Engineer: The surface this nanobody covers is a patch of helices and loops on a bacterial AMMECR1 domain-containing protein, where charged side chains mingle with hydrophobic ones.

The target is: MSRSVLLQLARDSIQEVLEMKRTIDKSALLNEHPLLNEKIATTVNIYISDELRGSFTSKEATKSLLEDIVYNAKKSAFEDKSFTPLTTSEYLSCEIELLLNTPDGVMSEKDPAILKD

The starting binder is: EVKLVESGGGLVQPGGSLRLSCAASGGSSGILFWGWYRQTPGKQRDLVADILFGGYTFYGDSVKGRFTISRDNTKNTVYLQMNSLKPEDTAVYYCARSEKGLLTGDPDEYDYWGQGTQVTVSS

Here is the predicted structure of the unmutated complex.
């Protein structure tokens, strides 16, 4: 089952920090998916075994969708004060939920754990 | 207003080491991101290394394992330790700082840039 570009972007944003290597090609993504330029506020939630493991919400749509997802994925995984920074093993076991505040309402997508027990 | 001043560049033999420093004057108390970029004539600036507010670091493929970015928040300074230098590392090195939006390491995400310091690796 293929992952949406939005969920893939959230996953890549977390993975590049864990691997210490920039992997996101902003220009290529914007060229292929122009809607990533739209200003849409998001929430990124991270769950392990149905329990919240990290969260970050943009209160206003001041960034492009691309920028907002990249920022919120990193903040939820590594800078949520309620939790320790996400580890590689936790990343492989986590589910990622993405909420988009669009003009037509809130949309959500969820990405299952990479490694299932 | 933030002003960035690089230092520590120079001429070094292959296999040698240099430590670059970049001190900032001014800036907000917001989230701070630092980067080092390098540029050869006729080419765009390439990411060498950057560091996020949580201390997480990223490196370009050609320097990973040889270069180390670090910072000292009490001195408002970022460093680049460059070991095992090669002729291919010859470039002007720029420090950069973003107070927001260091998302992908794209140079246009940085708010402030230094004047640059020359590093030359030659026998």
């Amino acid at each position: 089952m293929s992952r949406s570009v939005l969920l893939q972007l959230a996953r890549d944003s977390i993975q590049e920090v864990l691997e210490m290597k920039r992997t996101i090609d902003k220009s290529a993504l914007l060229n292929e998916h122009p809607l990533l330029n739209e200003k849409i506020a998001t929430t990124v939630n991270i769950y392990i075994s149905d329990e919240l493991r990290g969260s970050f919400t943009s209160k206003e749509a001041t960034k492009s969708l691309l920028e907002d997802i990249v920022y919120n994925a990193k903040k939820s995984a590594f800078e949520d004060k309620s939790f320790t920074p996400l580890t590689t093993s936790e990343y492989l076991s986590c589910e990622i939920e993405l909420l988009l505040n669009t003009p037509d309402g809130v949309m959500s997508e969820k990405d299952p754990a990479i490694l299932k027990d | 207003e933030v002003k960035l001043v690089e230092s520590g560049g120079g001429l070094v033999q292959p296999g040698g080491s240099l430590r670059l420093s970049c001190a900032a004057s001014g800036g907000s108390s917001g989230i701070l991101f630092w980067g080092w970029y390098r540029q050869t004539p006729g080419k765009q600036r390439d990411l060498v290394a950057d560091i996020l507010f949580g201390g997480y670091t990223f490196y370009g493929d050609s320097v990973k394992g040889r270069f180390t970015i670090s910072r000292d928040n009490t001195k408002n300074t970022v460093y680049l330790q460059m070991n095992s230098l090669k002729p291919e590392d010859t470039a002007v090195y720029y420090c950069a700082r973003s107070e927001k939006g260091l998302l992908t390491g794209d140079p246009d995400e940085y708010d402030y840039w230094g004047q640059g310091t020359q590093v030359t690796v030659s026998s």

Analyst: Every structure and binding effect here comes from computation, with no experiment behind it. Numbering is sequential along each chain and follows no antibody scheme. The binder meets the patch mainly through CDR2 and CDR3, with help from its framework.

Engineer: Could I31->P in CDR1 cost the binder some of its grip?

Analyst: No, the predicted grip tightens, and this mutant becomes the incumbent, the design that further mutations build on. I31 only grazes target Y71. Proline makes no lasting contact, and binder L103 also loses its packing on that tyrosine. The contacts don't explain the gain, though proline may stiffen the loop in a useful shape.

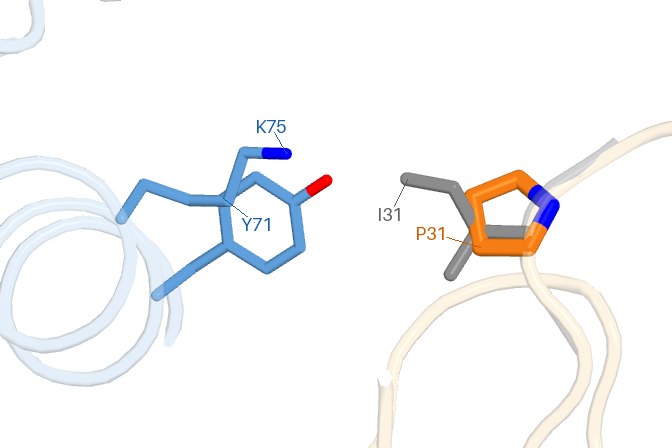
I31->P near target Y71 and K75, with the old side chain gray, the new one orange and target residues blue. These views use one predicted model apiece and draw its polar contacts as dashes; the text counts only contacts that most of the models share.

Engineer: Is P31->S something I'd regret ordering?

Analyst: Probably; predicted binding gets far worse. Neither residue holds onto the target, but binder Y59 stops packing against target M20. Serine's more flexible backbone may undo a loop shape that proline supports.

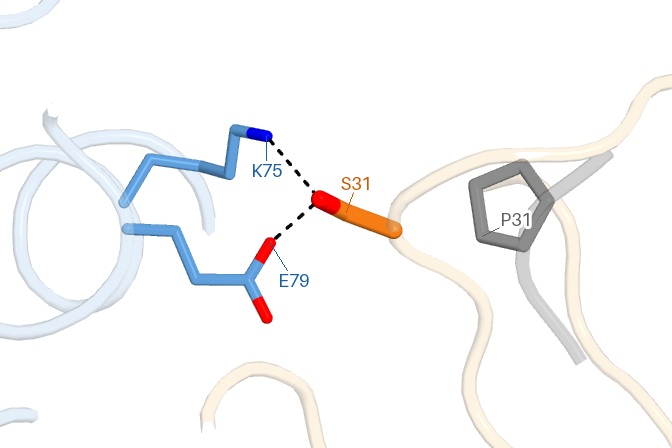
P31->S near target K75 and E79.

Engineer: Would Y59->W in CDR2 make the binder better?

Analyst: Probably not; it looks worse in the model. Both residues lie against target M20 and form a backbone-to-backbone hydrogen bond with it. However, binder K64 loses its hydrogen bond to the backbone of target E19, so the larger ring may disturb its surroundings.

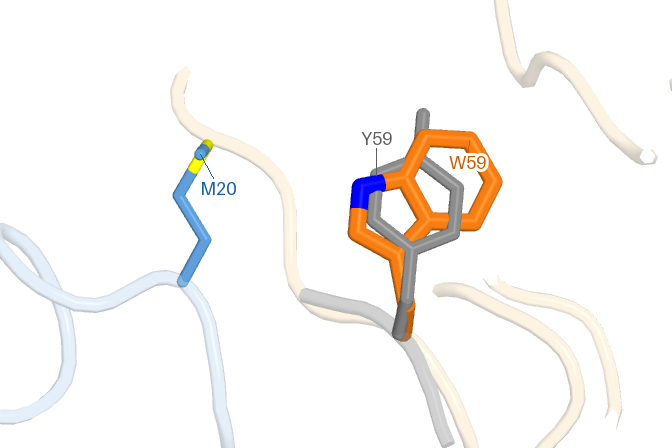
Y59->W beside target M20.

Engineer: Does L103->R in CDR3 strengthen the binder's hold?

Analyst: No, predicted binding gets much weaker. L103 hydrogen-bonds through its backbone to target R22 and K74, while the mutant has no reliable placement. A positive side chain may be unwelcome so near those positive residues.

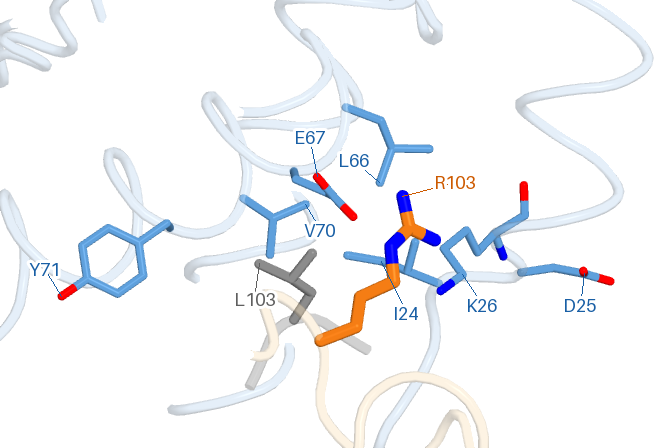
L103->R overlaid on the earlier pose, near target I24, K26, E67, V70 and Y71.

Engineer: Might F58->Y in CDR2 be expected to bind more poorly?

Analyst: Yes, far poorer binding is expected. F58 nestles against target E16, V17, M20, K21 and R22. Tyrosine keeps all that and adds a hydrogen bond to target K74, but binder Y59 loses its packing on target M20, and binder E109 comes near the like charge of target E67. Accommodating the hydroxyl seems to cost more than its bond returns.

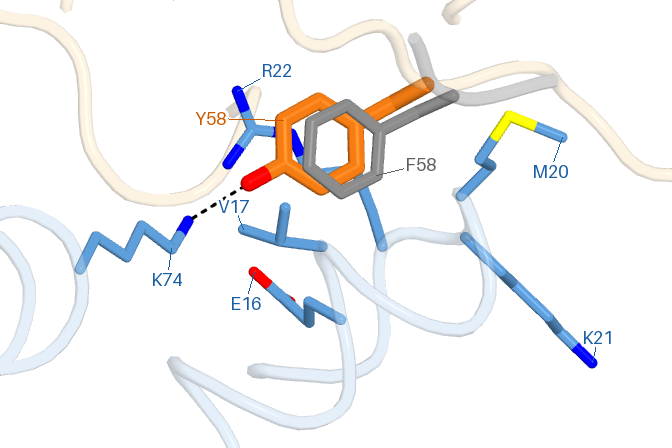
F58->Y among target E16, V17, M20, K21, R22 and K74.

Engineer: If F58->V were the only difference from the incumbent, would binding remain the same?

Analyst: No, it is predicted to fall sharply. The mutant finds no convincing pose. Valine is hydrophobic but probably too short to span the surface that the ring covers.

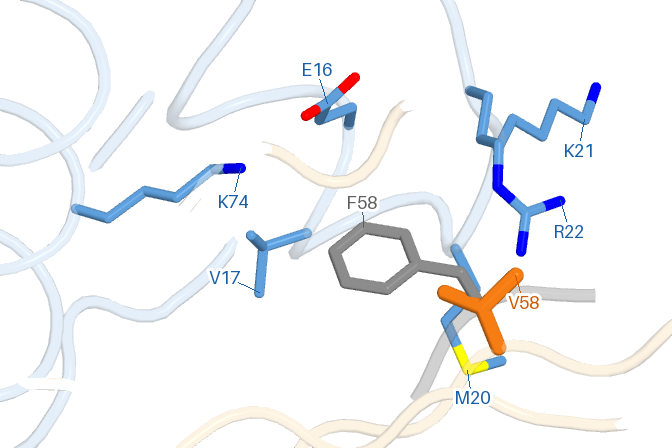
F58->V with target E16, V17, M20, K21 and R22.

Engineer: Could D50->E in CDR2 cost the binder some grip?

Analyst: Yes, the modelled grip loosens greatly. Either acid forms a salt bridge with target R22, but with glutamate, binder Y59 stops packing on target M20 and binder D108 loses its salt bridge to target K26. The extra length may preserve the local pairing at the expense of the wider fit.

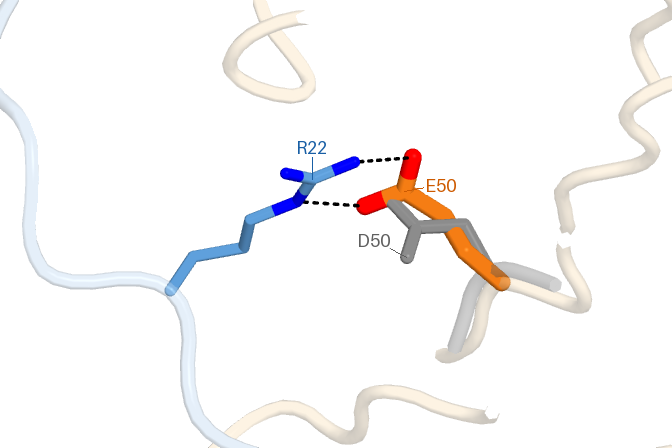
D50->E beside target R22.

Engineer: Would I regret ordering F53->R in CDR2?

Analyst: Probably; computed binding gets much worse. F53 rests against target K74, K75 and E79, whereas arginine keeps no stable contact. The binder's Y59 packing and D108 salt bridge go too. Those charged target residues have carbon-rich stems that can support a ring, while the lysines may repel arginine.

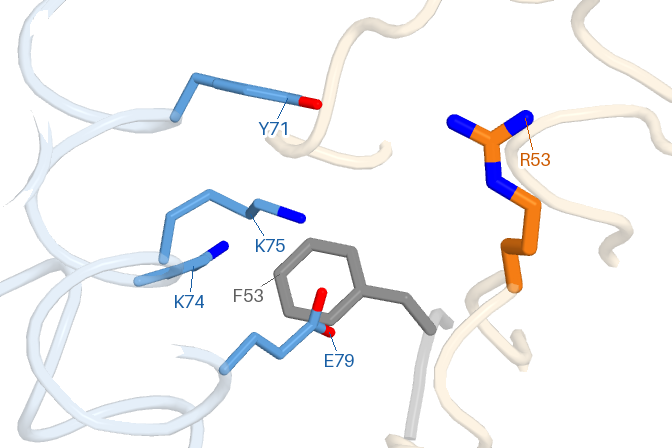
F53->R near target Y71, K74, K75 and E79.

Engineer: Would G105->Y in CDR3 improve the binder?

Analyst: Probably not; the prediction looks far worse. G105 just brushes target R22, and the mutant cannot be placed with confidence. There may be no room for a ring, or the loop may need glycine's backbone freedom.

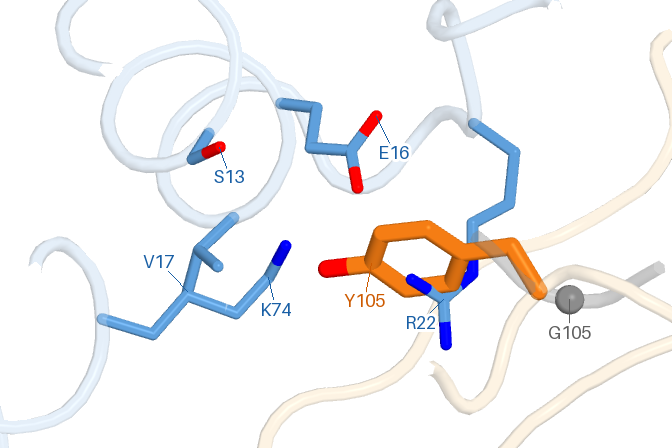
G105->Y overlaid on the earlier pose, near target E16, V17, R22 and K74.

Engineer: Does L102->F in CDR3 strengthen the hold?

Analyst: No, binding is expected to weaken greatly. L102 has no persistent target contact, yet phenylalanine leaves the pose uncertain. Direct contacts offer no explanation; the leucine may help shape CDR3.

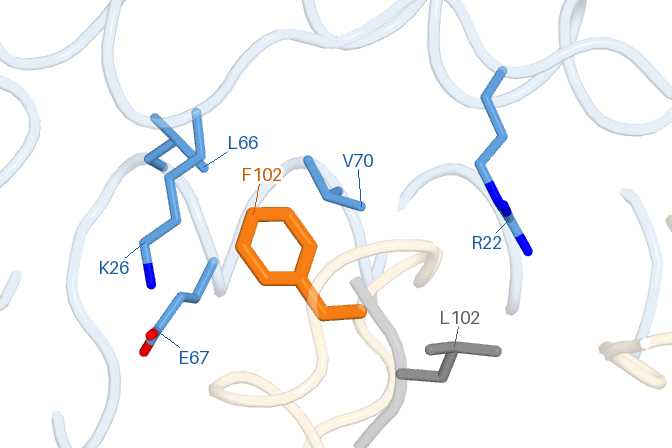
L102->F near target R22, K26, L66, E67 and V70.

Engineer: Might G55->R in CDR2 bind more poorly?

Analyst: No, it is expected to bind better, and it joins P31 in the new incumbent. G55 has no steady contact, and arginine only skims target E79 and P85. Elsewhere, binder Y56 gains a hydrogen bond to the backbone of target F78, binder D61 packs against target K21, and binder L103 regains target Y71. Attraction toward target E79 may help seat the binder, though no salt bridge appears there.

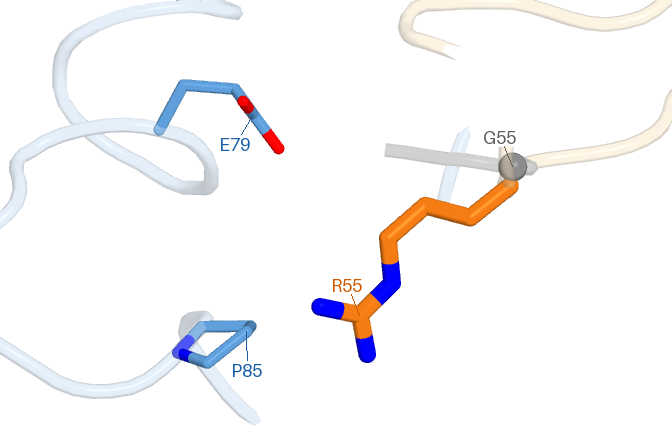
G55->R near target E79 and P85.

Engineer: If G105->S were the only difference from this incumbent, would binding stay the same?

Analyst: No, the model has it decreasing. Serine, like glycine, hardly touches target R22, but the binder shifts. It gains some packing, including L32 against target Y71, while losing its D50 salt bridge, its Y56 hydrogen bond and L52's contact with target K74. Together with the tyrosine result, this suggests the loop needs glycine's small size or flexibility.

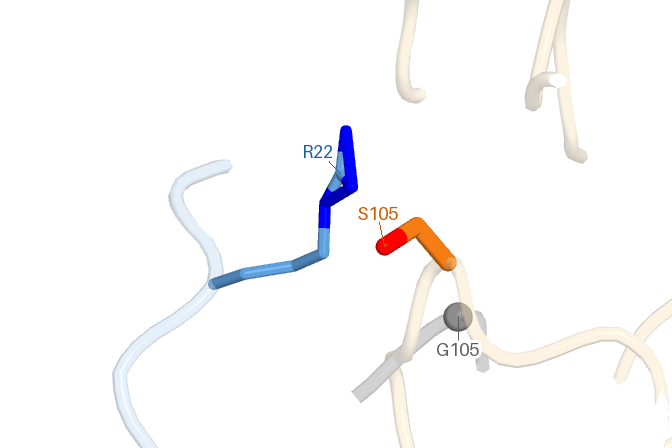
G105->S beside target R22, with the old binder overlaid on the new pose.

Engineer: Could F58->Q cost the binder some grip?

Analyst: Yes, the predicted grip loosens drastically. No dependable pose emerges. A flexible, polar amide is presumably a poor substitute for a flat ring against target V17 and M20.

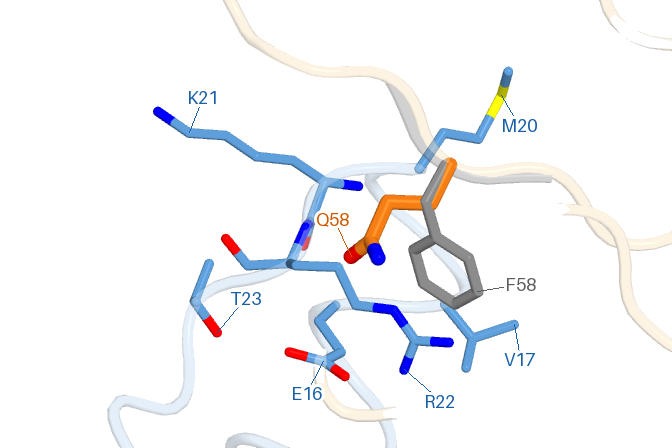
F58->Q overlaid on the earlier pose, among target E16, V17, M20, K21 and R22.

Engineer: Is D108->E in CDR3 an order I'd regret?

Analyst: Not really; predicted binding is about unchanged, and the incumbent stays. D108 forms a salt bridge with target K26, while glutamate makes no sustained contact. That bridge seems dispensable, perhaps because binder E109 also pairs with the lysine.

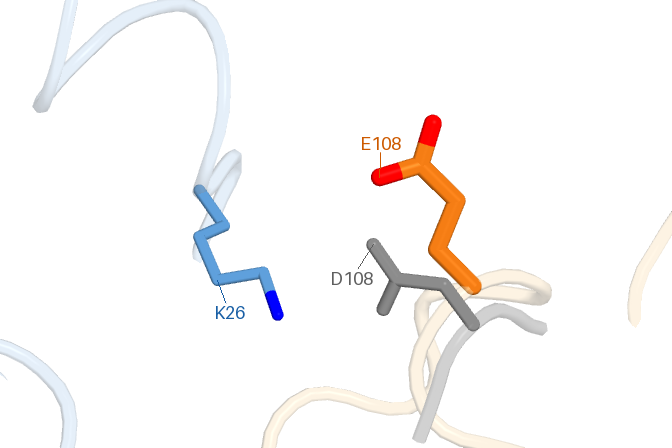
D108->E near target K26.

Engineer: Would T104->W in CDR3 make the binder better?

Analyst: Probably not; it looks far worse in the model. T104 sits against target I24. Tryptophan instead lies against target E16, V17 and R22, with a backbone hydrogen bond to that arginine. The binder moves and, despite new packing by L32 and F53, loses the contacts of L47 and D50 with target R22 and of L52 with target K74. The bulky ring may be competing for the surface that binder F58 uses.

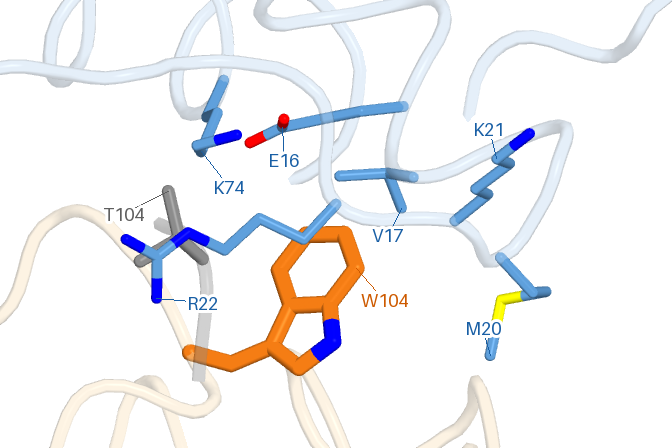
T104->W near target E16, V17 and R22, with the old binder overlaid on the new pose.

Engineer: Does L52->F in CDR2 strengthen the hold?

Analyst: No, computed binding gets weaker. Both side chains pack against target K74, so the contacts leave the drop unexplained. Leucine may simply fit the space better.

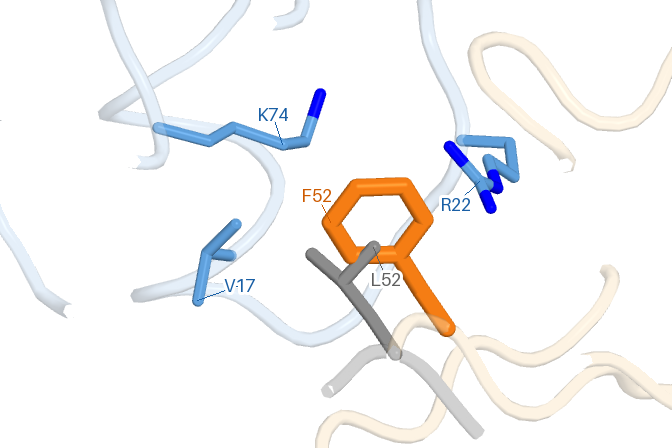
L52->F near target V17, R22 and K74.

Engineer: With R55 now present, might F58->Y be expected to bind more poorly?

Analyst: Yes, much poorer binding is again expected. This time the pose changes, and tyrosine keeps only target M20 of phenylalanine's partners. Binder L102 and L103 find new packing, but the binder loses its Y56 and Y59 hydrogen bonds and L52's contact with target K74. The hydroxyl seems hard to accommodate in either background.

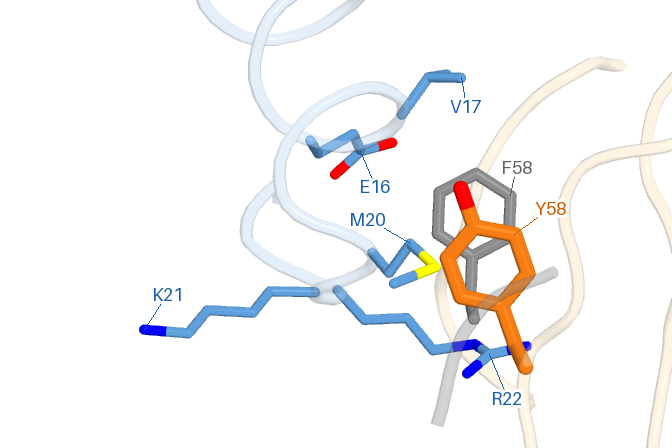
F58->Y with target E16, V17, M20, K21 and R22.

Engineer: If F58->M were the only change to the incumbent, would binding remain the same?

Analyst: No, it is predicted to drop steeply. Methionine reaches target M20 and R22 but gives up target E16, V17 and K21. Binder Y59, D61 and L103 also lose packing against target M20, K21 and E67, respectively. Hydrophobicity alone apparently cannot replace the ring's shape.

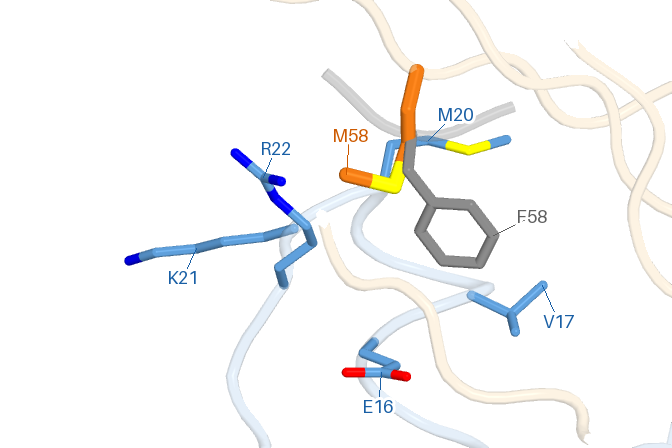
F58->M among target E16, V17, M20, K21 and R22.

Engineer: Could D50->W cost the binder some grip?

Analyst: Yes, the modelled grip loosens severely. The mutant has no trustworthy pose. Tryptophan removes the charge that pairs with target R22 and adds bulk. Since glutamate also fares badly, size probably matters here, and charge alone is not enough.

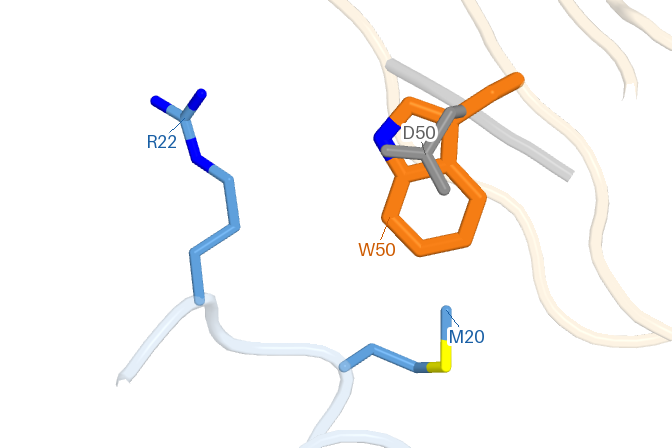
D50->W near target M20 and R22.

Engineer: Which design comes out best overall?

Analyst: I31->P/G55->R, which is predicted to bind far better than the start, with moderate confidence in its modelled interface.

Its sequence is: EVKLVESGGGLVQPGGSLRLSCAASGGSSGPLFWGWYRQTPGKQRDLVADILFGRYTFYGDSVKGRFTISRDNTKNTVYLQMNSLKPEDTAVYYCARSEKGLLTGDPDEYDYWGQGTQVTVSS

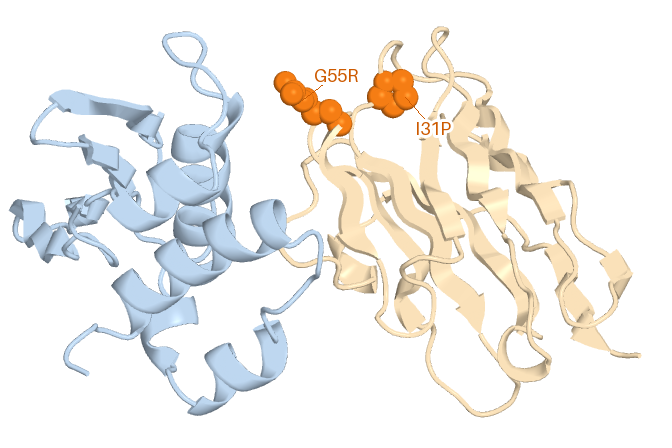
The whole final complex, with the target pale blue, the binder pale orange and the I31->P/G55->R side chains as orange spheres.

Engineer: What does this target want from a binder?

Analyst: The predictions favor a closely fitted CDR2. Binder F58 covers target E16, V17, M20, K21 and R22, and tyrosine, valine, glutamine and methionine all fall far short there. The short acid D50 pairs with target R22, while L52 lies against target K74 and F53 against target Y71, K74, K75 and E79. Binder Y56 and Y59 combine packing with hydrogen bonds to the target's backbone, though Y56 is never varied.

In CDR3, they favor leucine at 103, packing against target E67, V70 and Y71 while its backbone bonds to target R22 and K74. They also favor a compact T104 against target I24, leucine at 102 and glycine at 105. Acidic residues face target K26, with some latitude at binder position 108. Binder P31 and R55 help despite little direct contact.

They argue against extra bulk at binder positions 50, 52, 59, 102, 104 and 105, and against arginine at 53 or 103. Avoid adding a contact at the price of the surrounding fit, because on this surface even a conservative mutation can keep its own contacts and still weaken predicted binding.